The target was a cupin domain-containing protein from Sphingomonadaceae: MNRFLIAASLAAMAPAPAMAQDAPGAPGAYVTAGQIAAARARAVAGVRPGHGTSSQALMTYGPYTAKLEYHTGPNIANAHPGQAELFQALEGSGAMVTGGTIVRSGESSSIVGGTERRIAAGDVFIVPEGMPHWFPRVDGHLVMISVMLPAPAPITAITTK

The starting binder was a nanobody (VHH): DVQLVESGGGLVQAGGSLGLSCAASGTDSSKLFVGWYRQAPGKQREMVATSNPGGRTYYADSAKGRFTISRDNAKNTVYLQMNSLKPEDTAVYYCNYEPDDGDDPDDFYWGQGTQVTVSS

In silico complex, binder last:
């Protein structure tokens, strides 16, 4: 009987072993609502002047990564070759542009052309691999969870190997 | 200290081809998104092609079917093969390396550019 009941002294100092289970064949990964709320608080604290987005890692499980994104202004327009990106808006609202041509000038980045749509809390959407996307405007703030997904198998994977 | 050096630009007739290269030093480009941008006089610098660390690629509509980005991680070098060149392709071409999370433009690395001129 070698157990010691010293639970009170360890609660404040123990590092949290988040994201320990990300290998193939391991149990799934889990992020609690409390961990998401803590990530949101860290993202808010991490806002920097001149930067429209502050992000916090939530999960890495094999090729899948999830982040909490806190948007307060225009972000950097981007395209992710080989990865689709799934979003769920949790709070706030704003605009999203997809497609078009990414342009960069100094520290700014935007899309010329493309398709703009309004997004709001509760919406779920996916940007296909490689597609340019940009969040040019937010209404105060916008909180999202984003998940990077590996590109799907090519069409030729219809078993013609 | 990160440095990017573009080469391979020049004057070419419409319909011709050029190969650009961008040699990097001071960083391990195998973990970075790499890309080619171009800027014509009076225009913004626009993306032409990009490649992720795994070698997957994206091309702007103006480049699809004509341009090919590739990389040689052992040489820390990225390439842009340009075929079927048009006068509209005349620009300064820049290579660019950026971190995976791309949220901070201060983390982007740019070369000095190489001029491509396509005569009609």
């Amino acid at each position: 009987m070698n157990r010691f009941l010293i639970a009170a002294s360890l609660a404040a100092m123990a590092p949290a072993p988040a994201m320990a289970q990300d290998a193939p064949g391991a149990p799934g990964a889990y992020v609690t609502a409390g961990q998401i709320a803590a990530a949101r608080a860290r993202a808010v604290a991490g806002v920097r002047p001149g930067h429209g987005t502050s992000s916090q890692a939530l999960m890495t499980y094999g090729p899948y990564t999830a982040k909490l994104e806190y948007h307060t202004g225009p972000n950097i327009a981007n395209a992710h070759p080989g990865q689709a990106e799934l979003f769920q808006a949790l709070e706030g609202s704003g605009a999203m542009v997809t497609g078009g041509t990414i342009v960069r000038s100094g520290e700014s980045s935007s899309i010329v052309g493309g398709t703009e749509r309004r997004i709001a809390a509760g919406d779920v959407f996916i940007v296909p691999e490689g597609m340019p996307h940009w969040f040019p405007r937010v209404d105060g703030h916008l909180v999202m969870i984003s998940v990077m997904l590996p590109a799907p198998a090519p069409i030729t994977a219809i078993t013609t190997k | 200290d990160v440095q990017l050096v573009e080469s391979g630009g020049g004057l070419v007739q419409a319909g011709g081809s050029l190969g650009l290269s961008c040699a990097a030093s001071g960083t391990d480009s195998s973990k970075l998104f790499v890309g080619w941008y171009r800027q014509a006089p009076g225009k913004q610098r626009e993306m032409v092609a990009t490649s992720n660390p795994g070698g997957r690629t994206y091309y702007a509509d103006s480049a699809k079917g004509r341009f090919t980005i590739s990389r040689d991680n052992a040489k820390n070098t990225v390439y842009l093969q340009m075929n079927s060149l048009k006068p509209e392709d005349t620009a300064v071409y820049y290579c660019n390396y950026e971190p995976d999370d791309g949220d901070d433009p201060d983390d982007f690395y740019w070369g000095q550019g190489t001029q491509v001129t396509v005569s009609s």

The site had three parts. The nanobody's framework lay along the target strand from Thr101 to Arg104, its CDR2 loop covered target Pro81, and its acidic CDR3 loop reached toward target Arg48, His51 and Ile76. Numbering is sequential along each chain, not by an antibody scheme, and residues belong to the binder unless assigned to the target.

All structures and outcomes came from computed models and their comparison, not from measurement. Each mutant was built on and compared with the reference, the best design up to that point.

The first mutant changed phenylalanine 33 to aspartate in CDR1, removing a ring that rested on target Pro81. The predicted result was a large gain in binding, and this mutant became the reference. Asp33 made no lasting contact, but the Gly102 backbone gained a hydrogen bond to target Asn78. Removing the bulky ring may have let CDR3 settle differently.

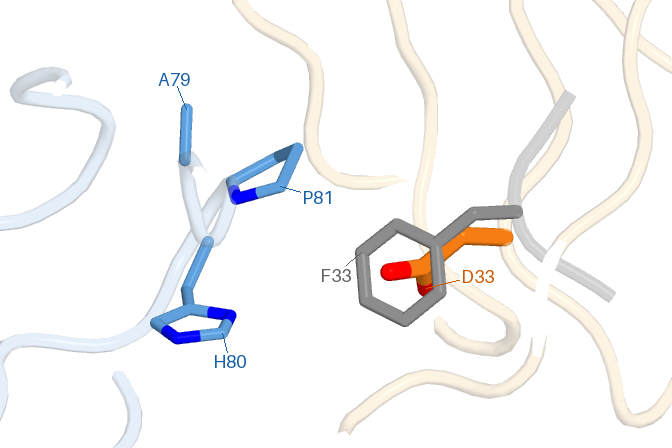
Phenylalanine 33 (gray) to aspartate (orange), with target Ala79, His80 and Pro81 (blue). Here and below, any dashes link polar atoms that lie close in one sampled model; the description keeps to bonds found in a majority of the models.

Threonine 57 to asparagine was paired with glutamate 98 to asparagine. Thr57 in CDR2 had only grazed target Pro81, whereas Glu98 in CDR3 had formed a salt bridge with target Arg104. Predicted affinity fell far below that of the reference. No reliable complex emerged. Losing the charge pair was the likelier cause, although the mutations were not separated.

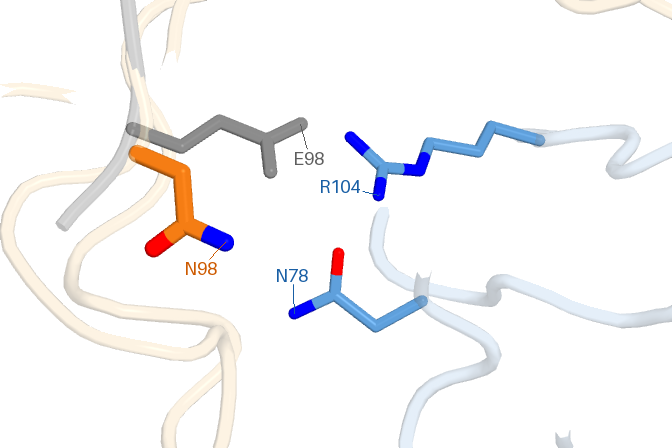
Glutamate 98 to asparagine, with target Asn78 and Arg104.

Another mutant combined leucine 32 to lysine with glutamate 98 to glycine. Leu32 in CDR1 had no regular partner, while Glu98 had paired with target Arg104. The model marked this as probably a much worse binder and could not place it with confidence. Both mutants lacking Glu98 had now fared badly, which suggested that the target arginine needed its counter-charge.

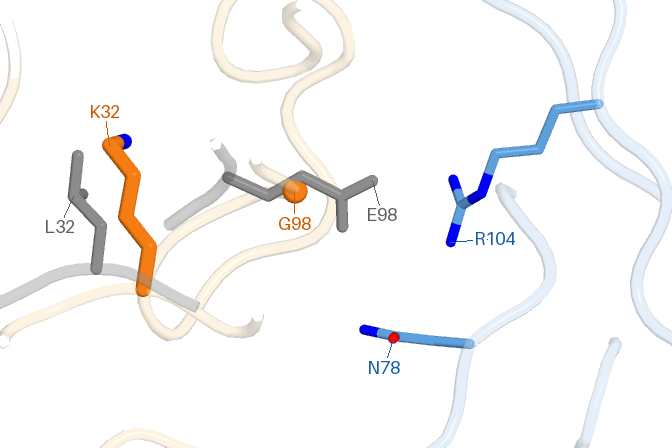
Glutamate 98 to glycine and leucine 32 to lysine, with target Asn78 and Arg104.

Phenylalanine 108 to tryptophan enlarged a CDR3 ring that lay against target Ile76 and Arg104 in the reference. Computed binding showed a large loss, and the binder's position became uncertain. The space between those target side chains may have suited a single ring but not the broader indole.

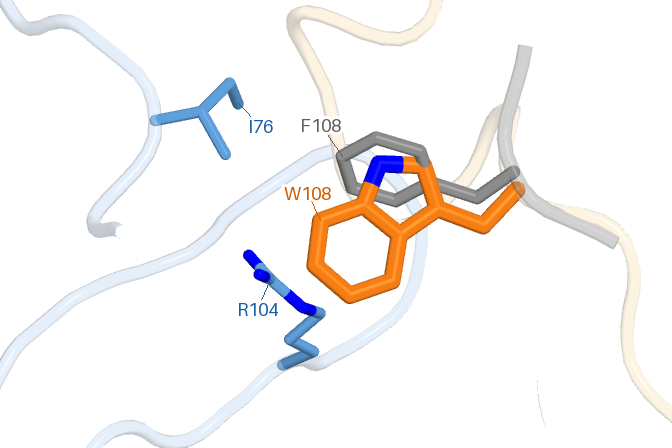
Phenylalanine 108 to tryptophan, overlaid on the reference pose, with target Ile76 and Arg104.

Aspartate 106 to serine removed a CDR3 charge that sat near the similarly charged target Glu107. Predicted affinity stayed about level, and the reference was kept. Ser106 brushed target Arg3, and the bond from Gly102 to target Asn78 disappeared. Either the repulsion had cost little, or its relief was offset elsewhere.

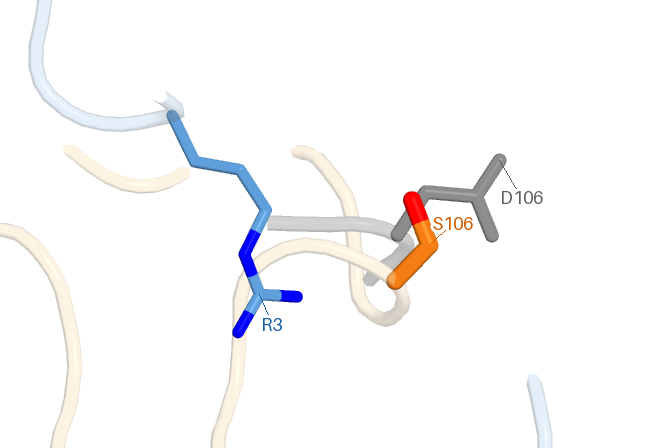
Aspartate 106 to serine, with target Arg3.

Arginine 56 to tyrosine came with aspartate 101 to asparagine. Arg56 in CDR2 had covered target Pro81 and Gly82 and formed a salt bridge with target Glu129, while Asp101 in CDR3 had just reached target Lys67. The prediction was for a far weaker binder. The nanobody adopted a different pose, with Tyr56 against target Gly62 and Pro63, and Asn101 skimming target Thr53 and Ser55. One or both charges had probably helped to fix the original orientation.

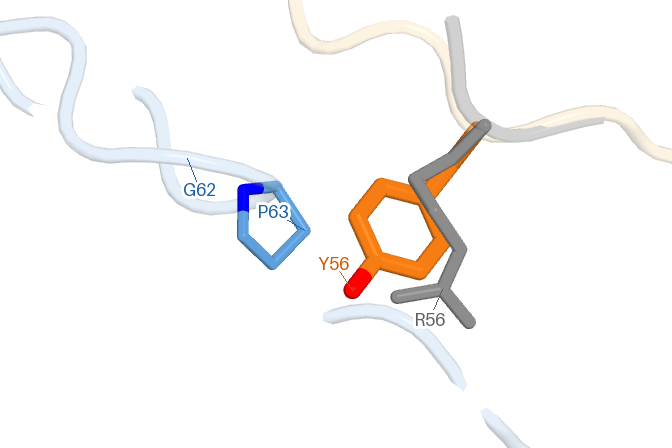
Arginine 56 to tyrosine, with the reference overlaid on the mutant's pose beside target Gly62 and Pro63.

Within CDR3, aspartate 103 to serine was joined by phenylalanine 108 to isoleucine. Asp103 had lightly touched target His51, Thr53, Ser55 and Ile76, and Phe108 had leaned on target Ile76 and Arg104. Modelled binding suffered a large loss, with no dependable pose. A branched side chain may have been a poor substitute for a flat ring against arginine, but the missing charge could also have mattered.

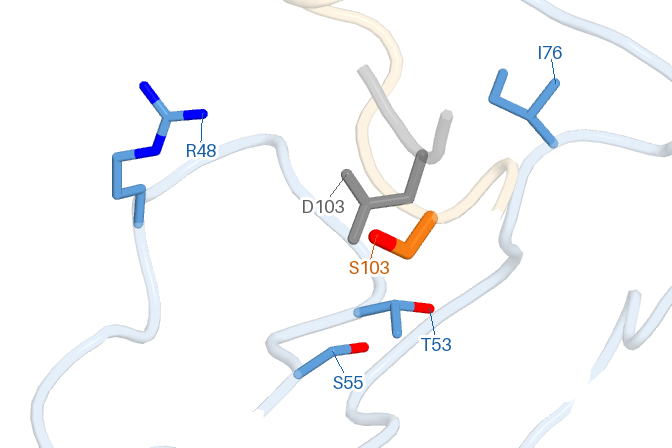
Aspartate 103 to serine, with target Arg48, Thr53, Ser55 and Ile76.

The same lightly engaged acid and well-packed ring were then changed differently, aspartate 103 to phenylalanine and phenylalanine 108 to leucine. Expected affinity was diminished relative to the reference. Phe103 found no stable partner, and Leu108 scarcely reached target Arg104. Arg56 gained contacts with target Ala151 and Ala153, but Asp101 approached the like charge of target Glu69, Tyr58 left target Pro81, and Gly102 lost its hydrogen bond. Thinner packing at position 108 plausibly contributed.

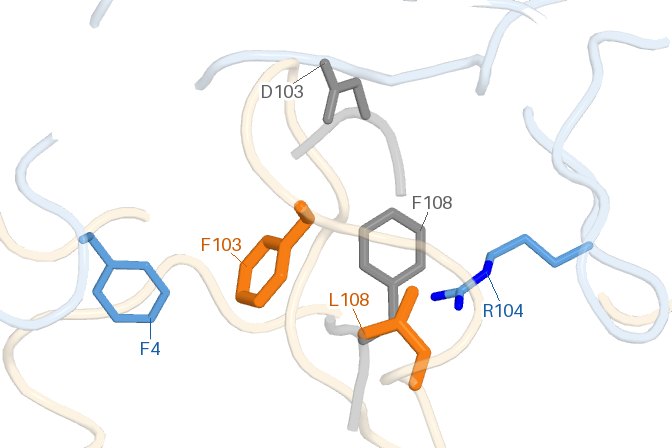
Aspartate 103 to phenylalanine and phenylalanine 108 to leucine, with the reference overlaid on the mutant's pose beside target Phe4 and Arg104.

Leucine 32 to tyrosine altered a CDR1 side chain that had no consistent contact with the target. In the model this was probably a neutral change, and it was not carried forward. Tyr32 was equally unengaged. The bond from Gly102 to target Asn78 again vanished without evident cost, so it seemed to contribute little.

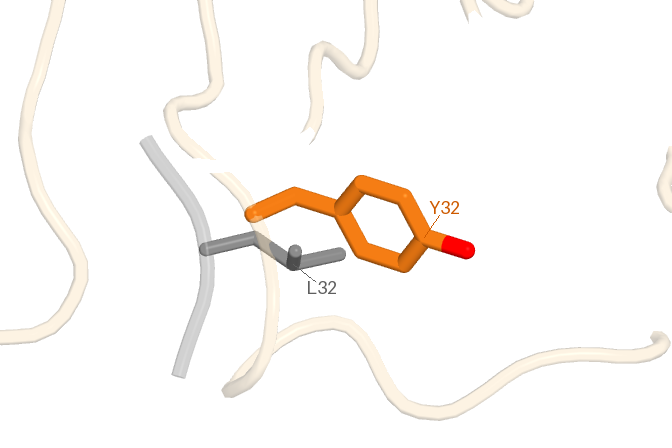
Leucine 32 to tyrosine, with no target residue near enough to draw.

Tyrosine 58 to valine shortened a CDR2 side chain that had spanned target Pro81, Gly130 and Pro132. The computed result was a gain in binding, making this mutant, with Asp33 and Val58, the new reference. Valine still touched target Pro81 and Gly130, while Thr50 lost its contact with that proline and Gly102 its bond to target Asn78. These losses did not explain the gain, though a compact side chain may have fitted more easily.

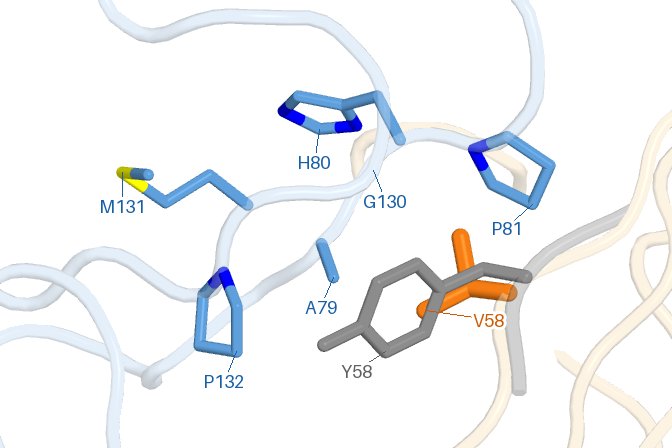
Tyrosine 58 to valine, with target Pro81, Gly130, Pro132 and their neighbours.

Glycine 102 to aspartate added a side chain where CDR3 passed lightly over target Ile76 and Asn78. Predicted affinity dropped sharply. Asp102 held no steady contact. The loop may have needed glycine's backbone freedom, or may not have tolerated another charge within a run of aspartates.

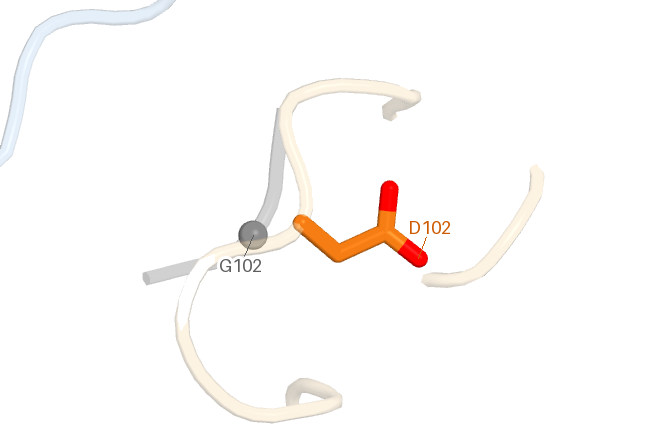
Glycine 102 to aspartate, with no target residue within drawing range.

Aspartate 104 to tyrosine was combined with phenylalanine 108 to valine. Asp104 in CDR3 had formed a salt bridge with target Arg48 and touched target His51, while Phe108 had covered target Ile76 and Arg104. The mutant was predicted to bind much less well. Tyr104 lay against target His51, Thr53 and Ile76 and hydrogen-bonded to the target backbone at Gly52 and Pro74, and CDR2 also gained contacts. However, Val108 hardly met target Arg104, and framework Tyr37 lost its hydrogen bond to that residue. The additions apparently could not repay what was lost at the two target arginines.

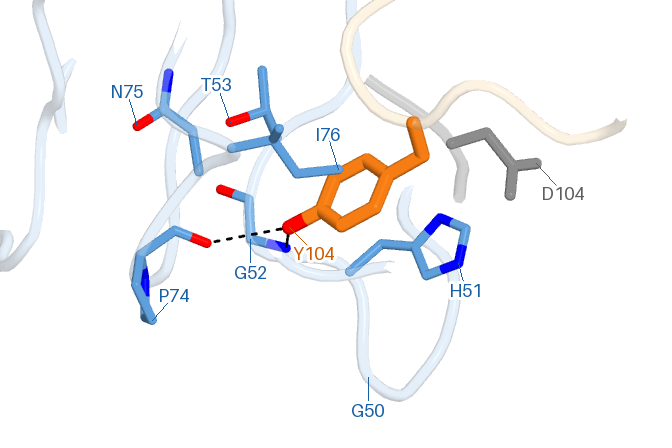
Aspartate 104 to tyrosine, with target His51, Gly52, Thr53, Pro74 and Ile76.

Aspartate 103 to threonine replaced a residue that made only glancing contact with target His51 and Ile76. The outcome was a large loss in predicted binding, and no trustworthy pose was found. Such slight contacts did not account for it. Threonine, like serine and phenylalanine before it, removed a negative charge, hinting that charge mattered here.

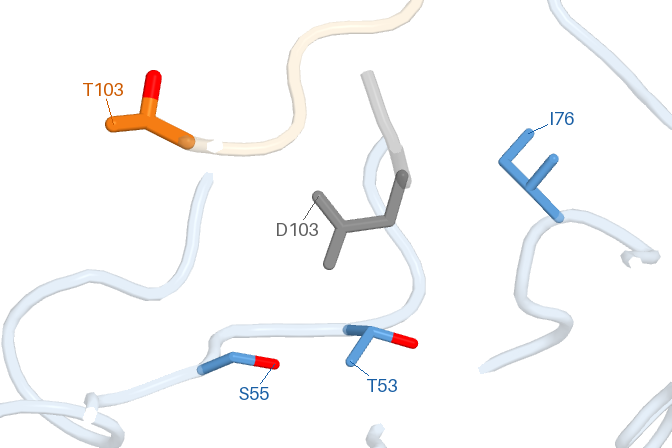
Aspartate 103 to threonine, overlaid on the reference pose, with target Thr53, Ser55 and Ile76.

Arginine 56 to leucine was made together with aspartate 104 to asparagine. The original residues had paired with target Glu129 and Arg48, respectively. Modelled affinity was greatly diminished, and the complex was left poorly defined. Neither neutral replacement could form a salt bridge, a likely reason, although the cost could not be divided between them.

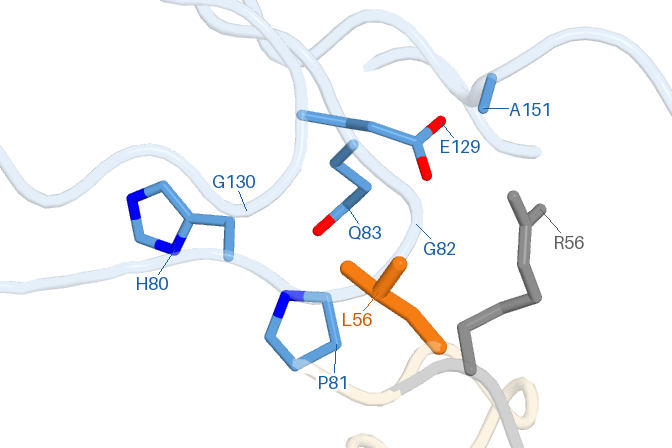
Arginine 56 to leucine, overlaid on the reference pose, with target Pro81, Gly82 and Glu129.

Aspartate 101 to isoleucine changed a residue that, in this reference, formed a salt bridge with target Lys67, rested on target His80 and Met148, and sat near the like charge of target Glu85. The calculation pointed to a far worse binder, with no convincing placement. Pairing with the lysine presumably outweighed the nearby repulsion, and a hydrophobic side chain seemed ill suited to such charged surroundings.

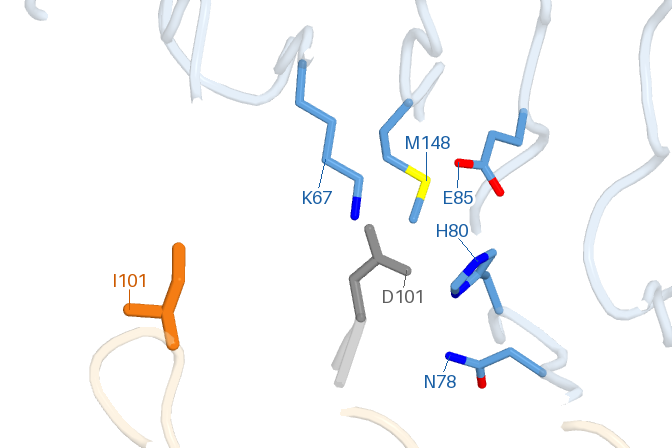
Aspartate 101 to isoleucine, overlaid on the reference pose, with target Lys67, His80, Glu85 and Met148.

Aspartate 33 to asparagine accompanied aspartate 103 to glutamate. Both old contacts had been marginal, Asp33 with target Pro81 and Asp103 with target His51 and Ile76. Predicted binding showed a gain, and both mutations entered the reference. Asn33 still only grazed the proline, but Glu103 lay against target Thr53, hydrogen-bonded to target Ser55 and formed a salt bridge with target Lys67. Thr50 returned to target Pro81, and Asp100 gained hydrogen bonds to target Asn78 and His80. Glutamate's extra methylene plausibly carried the charge within reach of new partners, though neither mutation was tested alone.

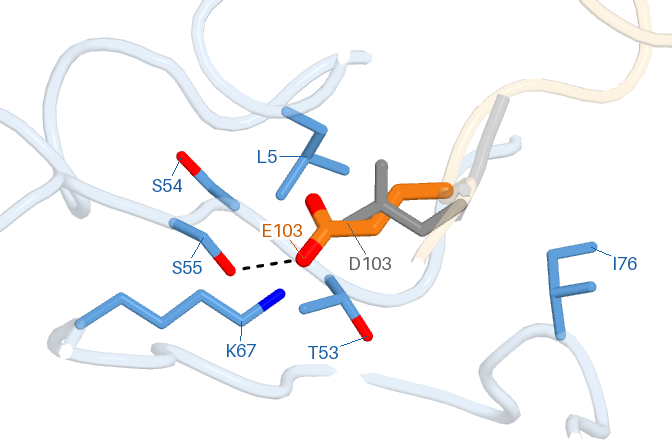
Aspartate 103 to glutamate, with target Thr53, Ser55, Lys67 and Ile76.

Aspartate 104 to tyrosine was then made by itself, replacing the salt-bridge partner of target Arg48. Computed affinity fell steeply. Tyr104 met target His51 and Ile76 and hydrogen-bonded to the target backbone at Gly52 and Thr53, but the contacts just gained by Thr50 and Asp100 were lost. With Phe108 intact, this mutation alone sufficed for a large predicted loss, probably by breaking the charge pair and shifting the loop.

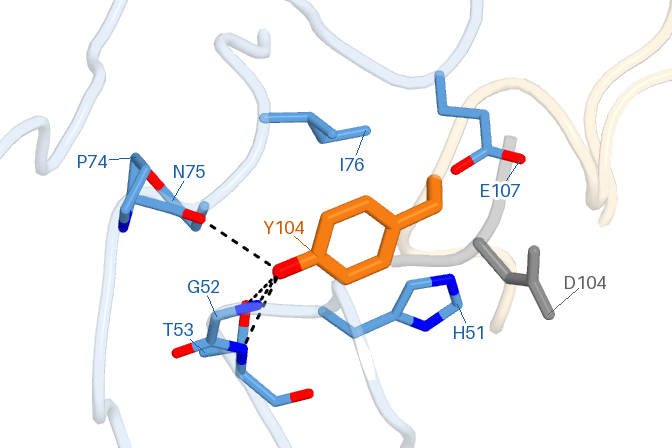
Aspartate 104 to tyrosine, with target His51, Gly52, Thr53, Ile76 and Glu107.

The best design overall carried phenylalanine 33 to asparagine, tyrosine 58 to valine and aspartate 103 to glutamate, and was predicted to bind far better than the start: DVQLVESGGGLVQAGGSLGLSCAASGTDSSKLNVGWYRQAPGKQREMVATSNPGGRTVYADSAKGRFTISRDNAKNTVYLQMNSLKPEDTAVYYCNYEPDDGEDPDDFYWGQGTQVTVSS

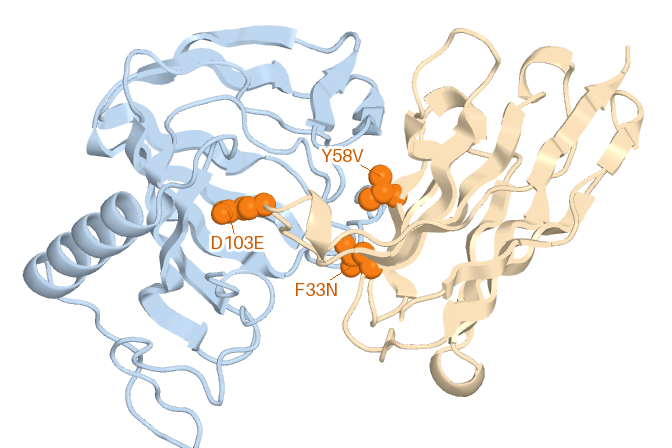
The final complex, with the target pale blue, the binder pale orange and side chains that differ from the start as orange spheres.

Overall, the predictions favored a CDR3 with acids placed against the target's basic residues: Glu98 at target Arg104, Asp101 and Glu103 at target Lys67, and Asp104 at target Arg48. They also favored glycine at 102 and phenylalanine at 108, against target Ile76 and Arg104. Around target Pro81, they preferred a small polar residue at 33, compact valine at 58, and Arg56 reaching target Glu129. The evidence for positions 56 and 98 came only from double mutants.

The framework contacts were never varied, but remained in the final model: Arg45 and Met47 made backbone hydrogen bonds with the target strand, and Tyr37 and Trp110 lay against target Arg104. Positions 32 and 106 each tolerated a substitution. The predictions argued against neutralizing the paired charges, resizing Phe108, adding an acid at 102, or trading a salt bridge for an aromatic ring, even one that touched more of the target.